Designing a minibinder against an Eimeriidae 5'-deoxynucleotidase

The target was a 5'-deoxynucleotidase from Eimeriidae, or possibly one domain of it. Its binding site combined a proline-containing loop, a nearby pair of arginines, and a helical surface where glutamates sat beside hydrophobic side chains.

Target sequence: MEGITQFLGFVGSIKRLKRAGWLRHIDSRDAESVGDHSFGVAAHFLALSDKDLCVNGQCADRSRCIMMALTHDLAESIVGDITPQDPVTPKEKAKREGEAIRTICSSLEKTRANELIELWEEYERGHSAEAQLVKDADKFDMIVQAYDYEQRYGVSLEEFFVSTETVFKTDTFKALSRNLRDKRNTWINSKP

The 63-residue starting binder: SKEELLKRVYEILVFAFDFDYDKEGFRLLVKKFGNVDDEEIIEEYFADFKNLYENGEFYEEFR

Structure prediction before any mutation:
């Protein structure tokens, strides 16, 4: 049982770790944490219908998508302090994240640890229906949050909508993105 | 400036939100926020961005 408490310590860290990308735009007191984001990504899979979980005829497991979403950013509890000034290649970053997830899971019973590591690796590879949906949900959660901030704080976060215009791979998230962007355009045009 | 633009694009696409690298997203950001319409210049900016990012030199340029 001590190992579970240690694992939850890492979970606690991401509940306090602010998403760095908001901090140039939003007061740190108002910025979502990595934990907030991970919950948001997982919550997509509470709402999506069984039909929405099919990617090119392969239907994803809802429960696996939820577990993957909660797992995908756990490494941030350890490697979240890398700054733009650190000379870290994408390959070195991926290596550090892989080491981090293994450290985080090392305190757990072996079967549970292996399952979480496999979820993280599946997410990183990005090939399964589950991984494709979760990667899309990750980016979509960001623009949902950006839209919320624009409405609440009157800031412009246009760059996040521009950069994600073509990024979605699944039909489900292409449709969700189109719907959100239409709603946002209506809102922008209705402002005084 | 080119440097300020590429730093901003890096922060959006890579550092802050850990995006998968997307050339079209890069192109749209450069056109919209860099006010660059010349596709040859955009390709040059993309080549510079990609080189700095993949070699880990992007961070050294801003230390």
């Amino acid at each position: 049982m001590e190992g579970i408490t240690q694992f939850l310590g890492f979970v606690g860290s991401i509940k306090r770790l602010k998403r760095a990308g908001w901090l140039r735009h939003i007061d740190s007191r108002d910025a979502e944490s990595v934990g907030d984001h991970s919950f948001g990504v997982a919550a997509h899979f509470l709402a999506l219908s069984d039909k929405d979980l099919c990617v090119n005829g392969q239907c994803a497991d809802r429960s696996r998508c939820i577990m993957m979403a909660l797992t995908h950013d756990l490494a941030e509890s350890i490697v979240g302090d890398i700054t733009p000034q650190d000379p870290v290649t994408p390959k070195e970053k991926a290596k550090r994240e892989g080491e981090a997830i293994r450290t985080i899971c090392s305190s757990l019973e072996k079967t549970r640890a292996n399952e979480l590591i496999e979820l993280w690796e599946e997410y990183e590879r990005g090939h399964s229906a589950e991984a494709q949906l979760v990667k899309d949900a990750d980016k979509f959660d960001m623009i949902v949050q950006a839209y919320d901030y624009e409405q609440r704080y009157g800031v412009s976060l246009e760059e996040f909508f521009v950069s994600t215009e073509t990024v979605f791979k699944t039909d489900t998230f292409k449709a969700l993105s189109r719907n959100l962007r239409d709603k946002r355009n209506t809102w922008i045009n209705s402002k005084p | 400036s080119k440097e300020e633009l590429l730093k901003r694009v890096y922060e959006i696409l890579v550092f802050a939100f850990d995006f998968d690298y997307d050339k079209e997203g890069f192109r749209l950001l450069v056109k919209k926020f860099g006010n660059v319409d010349d596709e040859e210049i955009i390709e040059e900016y993309f080549a510079d961005f990609k080189n700095l990012y993949e070699n880990g030199e992007f961070y050294e340029e801003f230390r």

All the structures and outcomes here came from computation, and none was measured at the bench.

In the starting model, the binder's first helix paired Arg8 with target Glu159 and Glu11 with target Arg24. Its second helix laid Leu29, Lys32 and Phe33 along the target stretch from Glu158 to Ser163, while its Tyr53 and Tyr59 reached target Pro90 and Pro84, respectively. Each candidate was made from, and compared with, the parent sequence, meaning the best design up to that point. Substitutions always refer to the binder.

The first candidate combined I12A, F15Y and F33Y, and its predicted interaction with the target suffered badly. In the parent, Ile12 had rested on target Glu159, Phe15 on target Pro84, and Phe33 on target Glu158, Glu159 and Val162. No reliable pose emerged, so I could only guess that shrinking one side chain and adding hydroxyls to two others spoiled the fit.

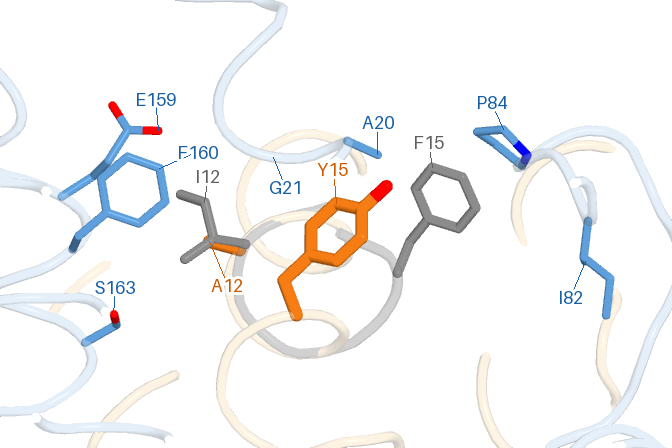
F15Y and I12A are overlaid on the parent's pose near target Pro84 and Glu159, with old side chains in gray, new ones in orange and target residues in blue. Dashes in these pictures mark polar contacts in a single prediction; the text counts only contacts that most of the models share.

Next came E11L with I41E, which I'd call a loser for predicted binding. Leu11 lay against target Arg24 and Pro84 but gave up the salt bridge to Arg24, and binder Asp22 lost its hydrogen bond to target Thr166. Position 41, in the binder's third helix, had no lasting target contact either way. Neither substitution could be blamed alone.

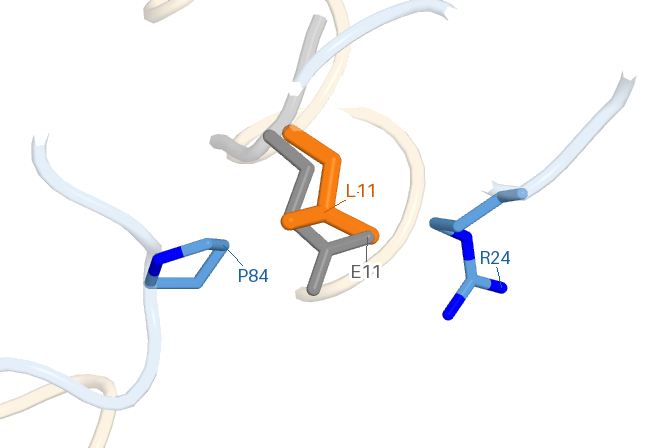
E11L is shown beside target Arg24 and Pro84.

Relative to the parent sequence, L28N with F46Y strengthened the modelled association. In the second helix, Leu28 had simply leaned on target Glu165. Asn28 hydrogen-bonded to that residue and to the backbone of target Val162, which it also packed against. Binder position 46 stayed out of steady contact, so the new polar pairing was a plausible cause, though not an isolated one. Both substitutions were carried forward.

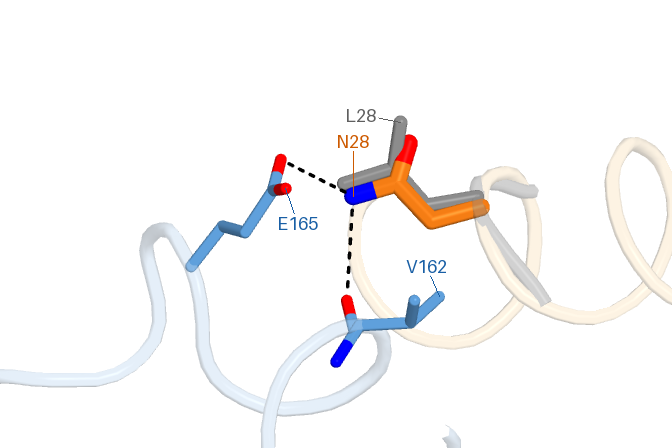
L28N is shown with target Val162 and Glu165.

With E11L, I12L and G56N applied, binding was predicted to be enhanced. Leu11 again traded a salt bridge for nonpolar contact, while Leu12 kept its hold on target Glu159 and also reached Phe160. Loop residue Asn56 only grazed target Pro87 and Thr89, and binder Phe33 gained contact with target Val162. Broader hydrophobic packing may have outweighed the lost charge pair. This became the parent sequence.

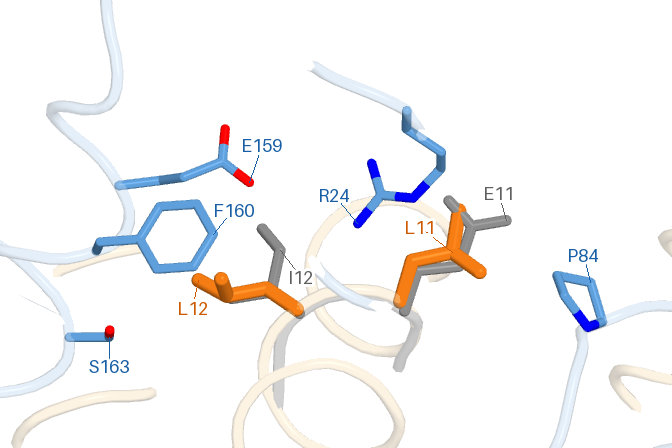
I12L and E11L are shown with target Arg24, Pro84, Glu159 and Phe160.

In silico, A16S, L29I and N56G together lowered the expected affinity sharply. Ser16 added a backbone hydrogen bond to target Arg19, Ile29 touched the same residues as leucine had, and Gly56 remained peripheral. Binder Phe15 and Phe19 both lost contact with target Ile82. Isoleucine's branching near the backbone might have fitted less well, but the contacts did not explain so large a drop.

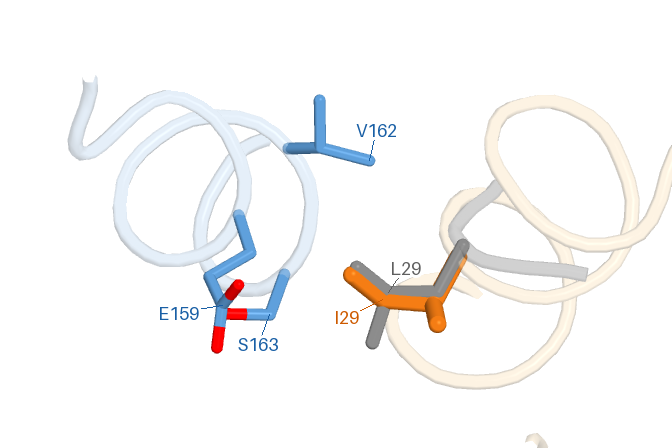
L29I is shown against target Glu159, Val162 and Ser163.

For F19D, K32R and E61L, the computed result was tighter binding. This was surprising, because loop residue Phe19 had contacted target Ile82, Pro90 and Lys93, whereas Asp19 held on to nothing. Arg32 preserved the salt bridge to target Glu158, and binder position 61 had no steady partner. Elsewhere, binder Phe17, Asn56 and Tyr59 picked up target Lys139, Thr89 and Asp86, respectively, so the interface may have settled more favorably. All three substitutions were kept.

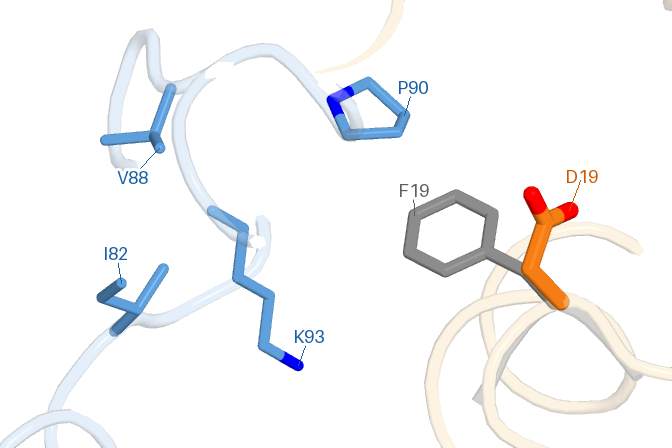
F19D is shown near target Ile82, Val88, Pro90 and Lys93.

The modelled interaction between the target and the A16H, D22Y, N28V variant suffered severely, with no dependable pose. Ala16 had sat close to target Arg19, Gly21, Met142 and Phe160, perhaps leaving little room for histidine. Asp22 had hydrogen-bonded to target Thr166, and Asn28 had touched target Val162. Crowding and a lost polar contact were both possible explanations.

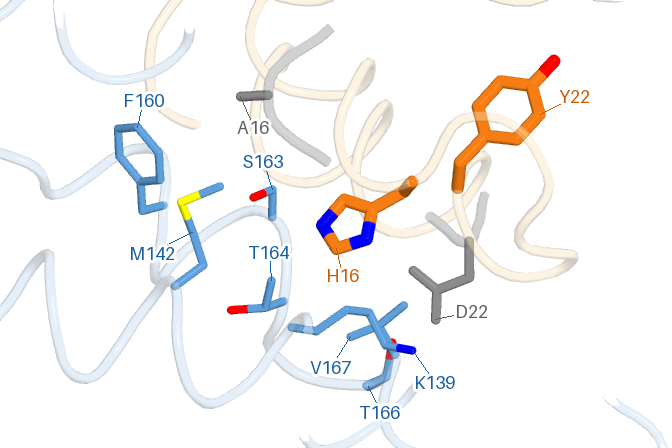
A16H and D22Y are overlaid on the parent's pose near target Met142, Phe160, Thr166 and Val167.

I'd call the following set, L12F, F17L and F33H, a heavy loser for predicted binding. Phe12 kept leucine's partners. Loop residue Phe17 had spanned target Lys139, Met142, Phe160 and Thr164, but Leu17 reached only Met142 and Thr164. His33 hydrogen-bonded to target Glu159 while letting go of Glu158 and Val162. The parent's phenyl rings probably covered these surfaces better.

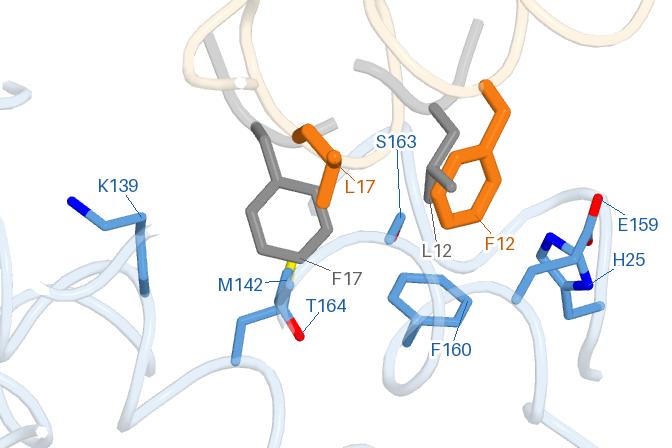
F17L and L12F are shown with target Lys139, Met142, Glu159, Phe160 and Thr164.

Compared with the parent sequence, F15V with R32A weakened the computed association. Phe15 had rested on target Thr83 and Pro84, whereas valine merely brushed target Ala20. Ala32 lost the salt bridge to target Glu158 and scarcely reached Val162. Both replacements seemed too short for the job, and a regained hydrogen bond from binder Asn28 to the target backbone did not compensate.

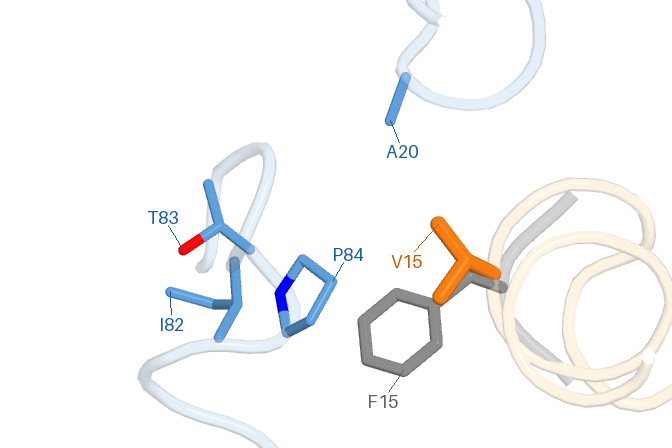
F15V is shown near target Ala20, Ile82, Thr83 and Pro84.

With D22Q and N56Q applied, predicted binding was greatly reduced. Gln22 lost aspartate's contacts with target Thr166 and Val167, although Gln56 gained a hydrogen bond to the backbone of target Pro87. The binder also shifted, taking Phe15 off target Thr83 and Pro84, and Phe17 off target Phe160. The new polar contacts apparently did not repay the displaced aromatic packing.

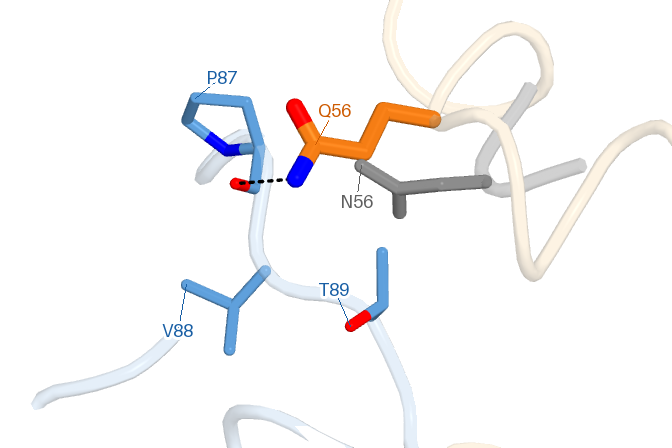
N56Q is shown beside target Pro87, Val88 and Thr89.

In silico, R8L, E24I and L29I cut the expected affinity steeply and left no trustworthy pose. Leucine could not reproduce Arg8's salt bridge to target Glu159. Glu24 had only skimmed target Thr166, while Leu29 had sat on target Glu159, Val162 and Ser163. L29I had now appeared in two poor candidates, which made it suspect without proving it responsible.

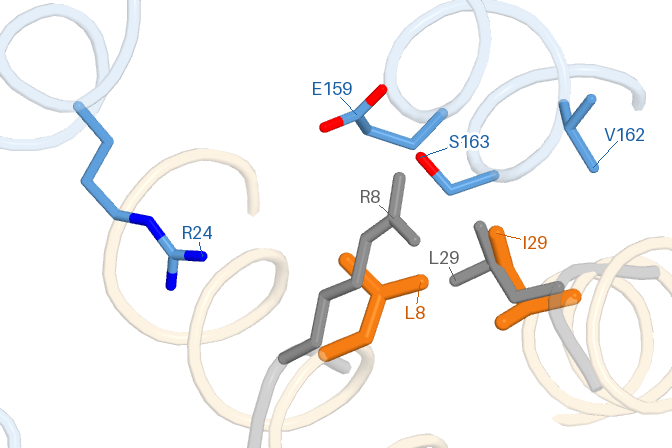
L29I and R8L are shown with target Arg24, Glu159, Val162 and Ser163.

The calculation for L12F, F15Q and F17Y gave much weaker binding. Phe12 again kept the same partners. Gln15 retained target Pro84, lost Thr83 and made a backbone hydrogen bond with target Gly21. Tyr17 hydrogen-bonded to target Ser163 and Thr164 but left Phe160. Polar groups must shed water to form such bonds, so these may have been a poor exchange for hydrophobic contact.

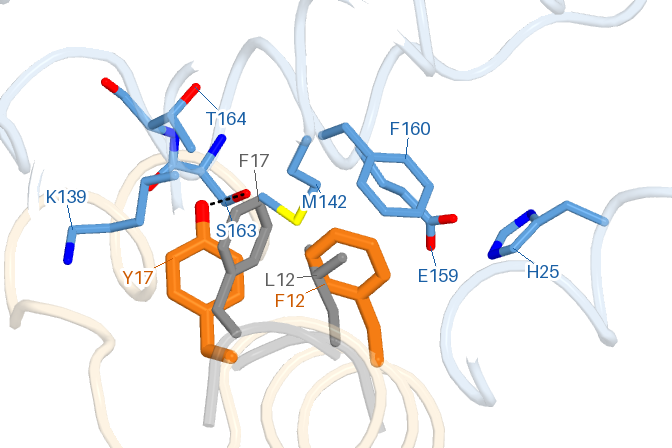
F17Y and L12F are shown with target Met142, Glu159, Phe160, Ser163 and Thr164.

For the E24Q, L29P, R32A variant, the predicted interaction suffered greatly, and the binder could not be placed with confidence. Glu24 had been marginal, but Leu29 and Arg32 had both covered target Val162, with Arg32 also pairing with target Glu158. Proline lacks the backbone hydrogen that a helix uses, so it may also have distorted the binder's second helix.

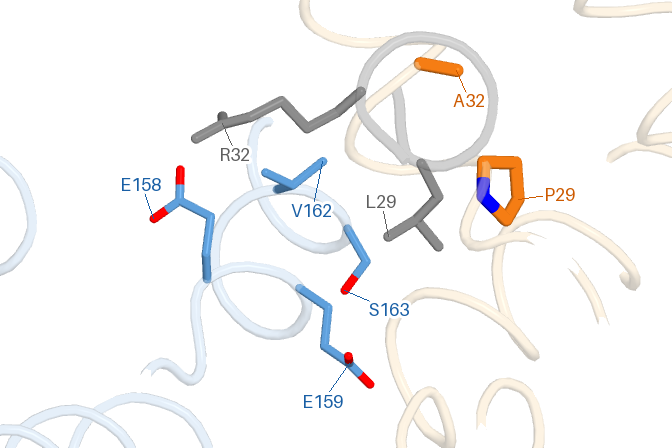
L29P and R32A are overlaid on the parent's pose beside target Glu158, Glu159, Val162 and Ser163.

Taken together, L12P, F15R and R32S were what I'd call a big loser for modelled binding. The parent residues had engaged target Phe160, Pro84 and Glu158, respectively, and no convincing pose formed without them. A proline in the first helix, a charge replacing a phenyl ring and a missing salt bridge were all credible causes.

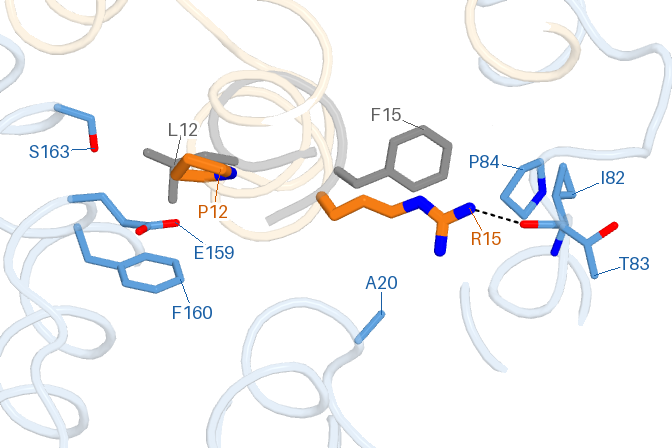
F15R and L12P are shown with target Thr83, Pro84, Glu159 and Phe160.

Relative to the parent sequence, F15Y with L29Y weakened the predicted association a great deal. Tyr15 touched target Ala20, Gly21 and Pro84 but no longer Thr83. Tyr29 hydrogen-bonded to target Glu159 while giving up Val162 and Ser163, and binder Phe17 came off target Phe160. The larger side chains may have kept the binder from seating as before.

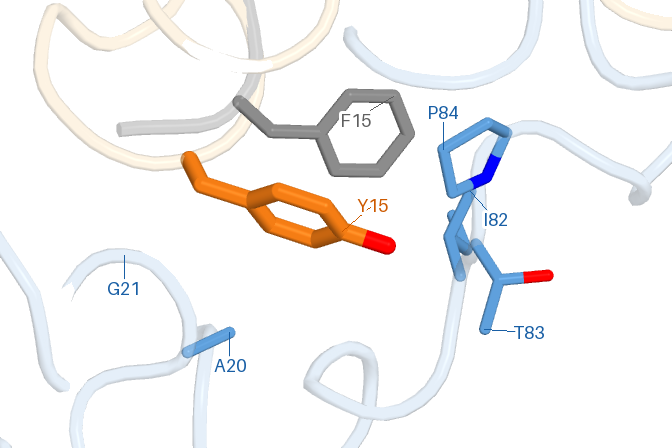
F15Y is shown near target Ala20, Gly21, Thr83 and Pro84.

With Y10L and D20F in place, binding was expected to be far lower, and the pose was uncertain. Tyr10 had hardly met target Pro84, but loop residue Asp20 had packed against target Lys139 and formed a salt bridge with it. Losing that charge pair seemed the likelier cause, although it was not tested separately.

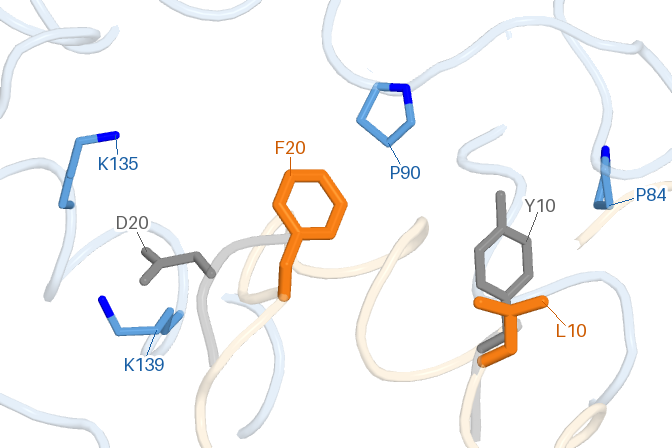
D20F and Y10L are overlaid on the parent's pose near target Pro84, Pro90, Lys135 and Lys139.

In silico, Y10F with L11F brought a large fall in expected affinity. Phe10 now rested on target Pro84, and Phe11 added target Gly21 to leucine's partners, Arg24 and Pro84. However, binder Phe17 lost target Lys139 and binder Phe33 lost target Val162. Extra bulk on the first helix perhaps came at the expense of fit elsewhere.

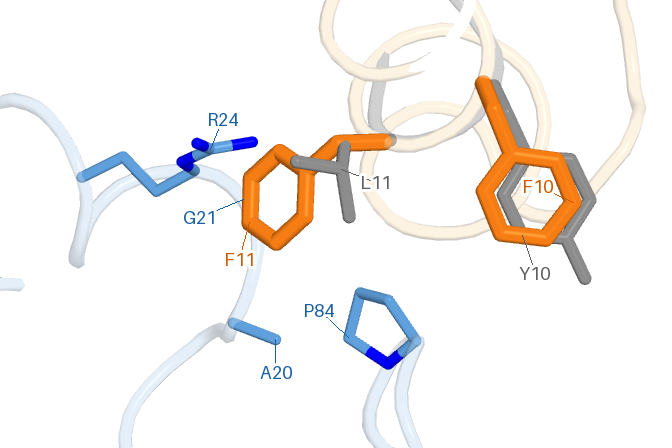
L11F and Y10F are shown with target Ala20, Gly21, Arg24 and Pro84.

For L11V, E24D and L29A, computed binding was far weaker, with no well-defined pose. Each substitution shortened a side chain. Glu24 had made little contact, so I suspected lost packing from Leu11 on target Arg24 and Pro84, and from Leu29 on target Glu159, Val162 and Ser163.

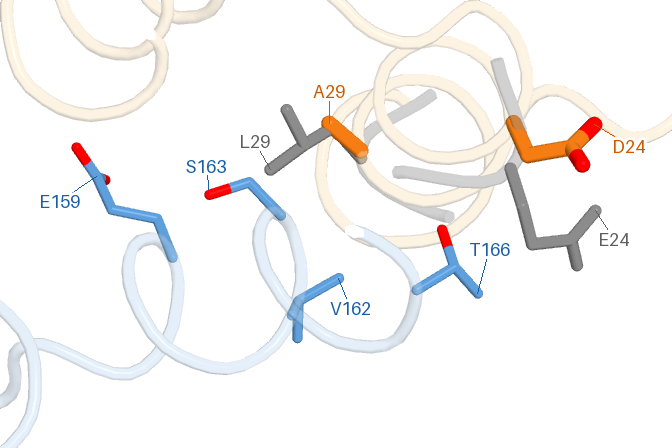
L29A and E24D are shown with target Glu159, Val162, Ser163 and Thr166.

The best design overall was therefore the sixth candidate, carrying E11L, I12L, F19D, L28N, K32R, F46Y, G56N and E61L. It was predicted to bind far better than the start, and its interface was modelled with confidence.

Final sequence: SKEELLKRVYLLLVFAFDDDYDKEGFRNLVKRFGNVDDEEIIEEYYADFKNLYENNEFYELFR

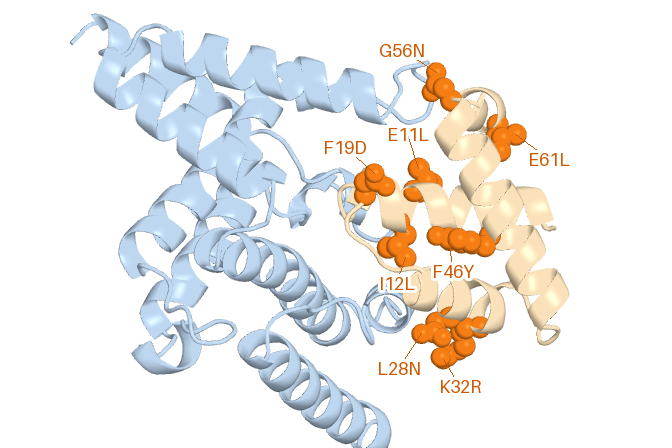
The whole final complex is shown with the target in pale blue, the binder in pale orange and the side chains that differ from the start as orange spheres.

For this target, the predictions favored hydrophobic side chains of closely matched size. Binder Leu11 and Phe15 covered target Pro84, with binder Tyr59 and Phe62 along the same target loop. Binder Leu12 and Phe17 met target Phe160, and binder Leu29 and Phe33 covered target Glu159 and Val162. Around those patches, the favored design had complementary polar groups: Arg8 and Arg32 opposite target Glu159 and Glu158, Asp20 opposite target Lys139, and Asp22 hydrogen-bonded to target Thr166. It also kept a small alanine at binder position 16 and an asparagine at 28.

The predictions went against candidates that trimmed or enlarged the final design's packing residues, made its phenyl rings more polar, removed its salt bridges or put proline in a contacting helix. Extra hydrogen bonds did not rescue candidates that lost central packing. Since every candidate carried several substitutions, these preferences remained inferences from combinations.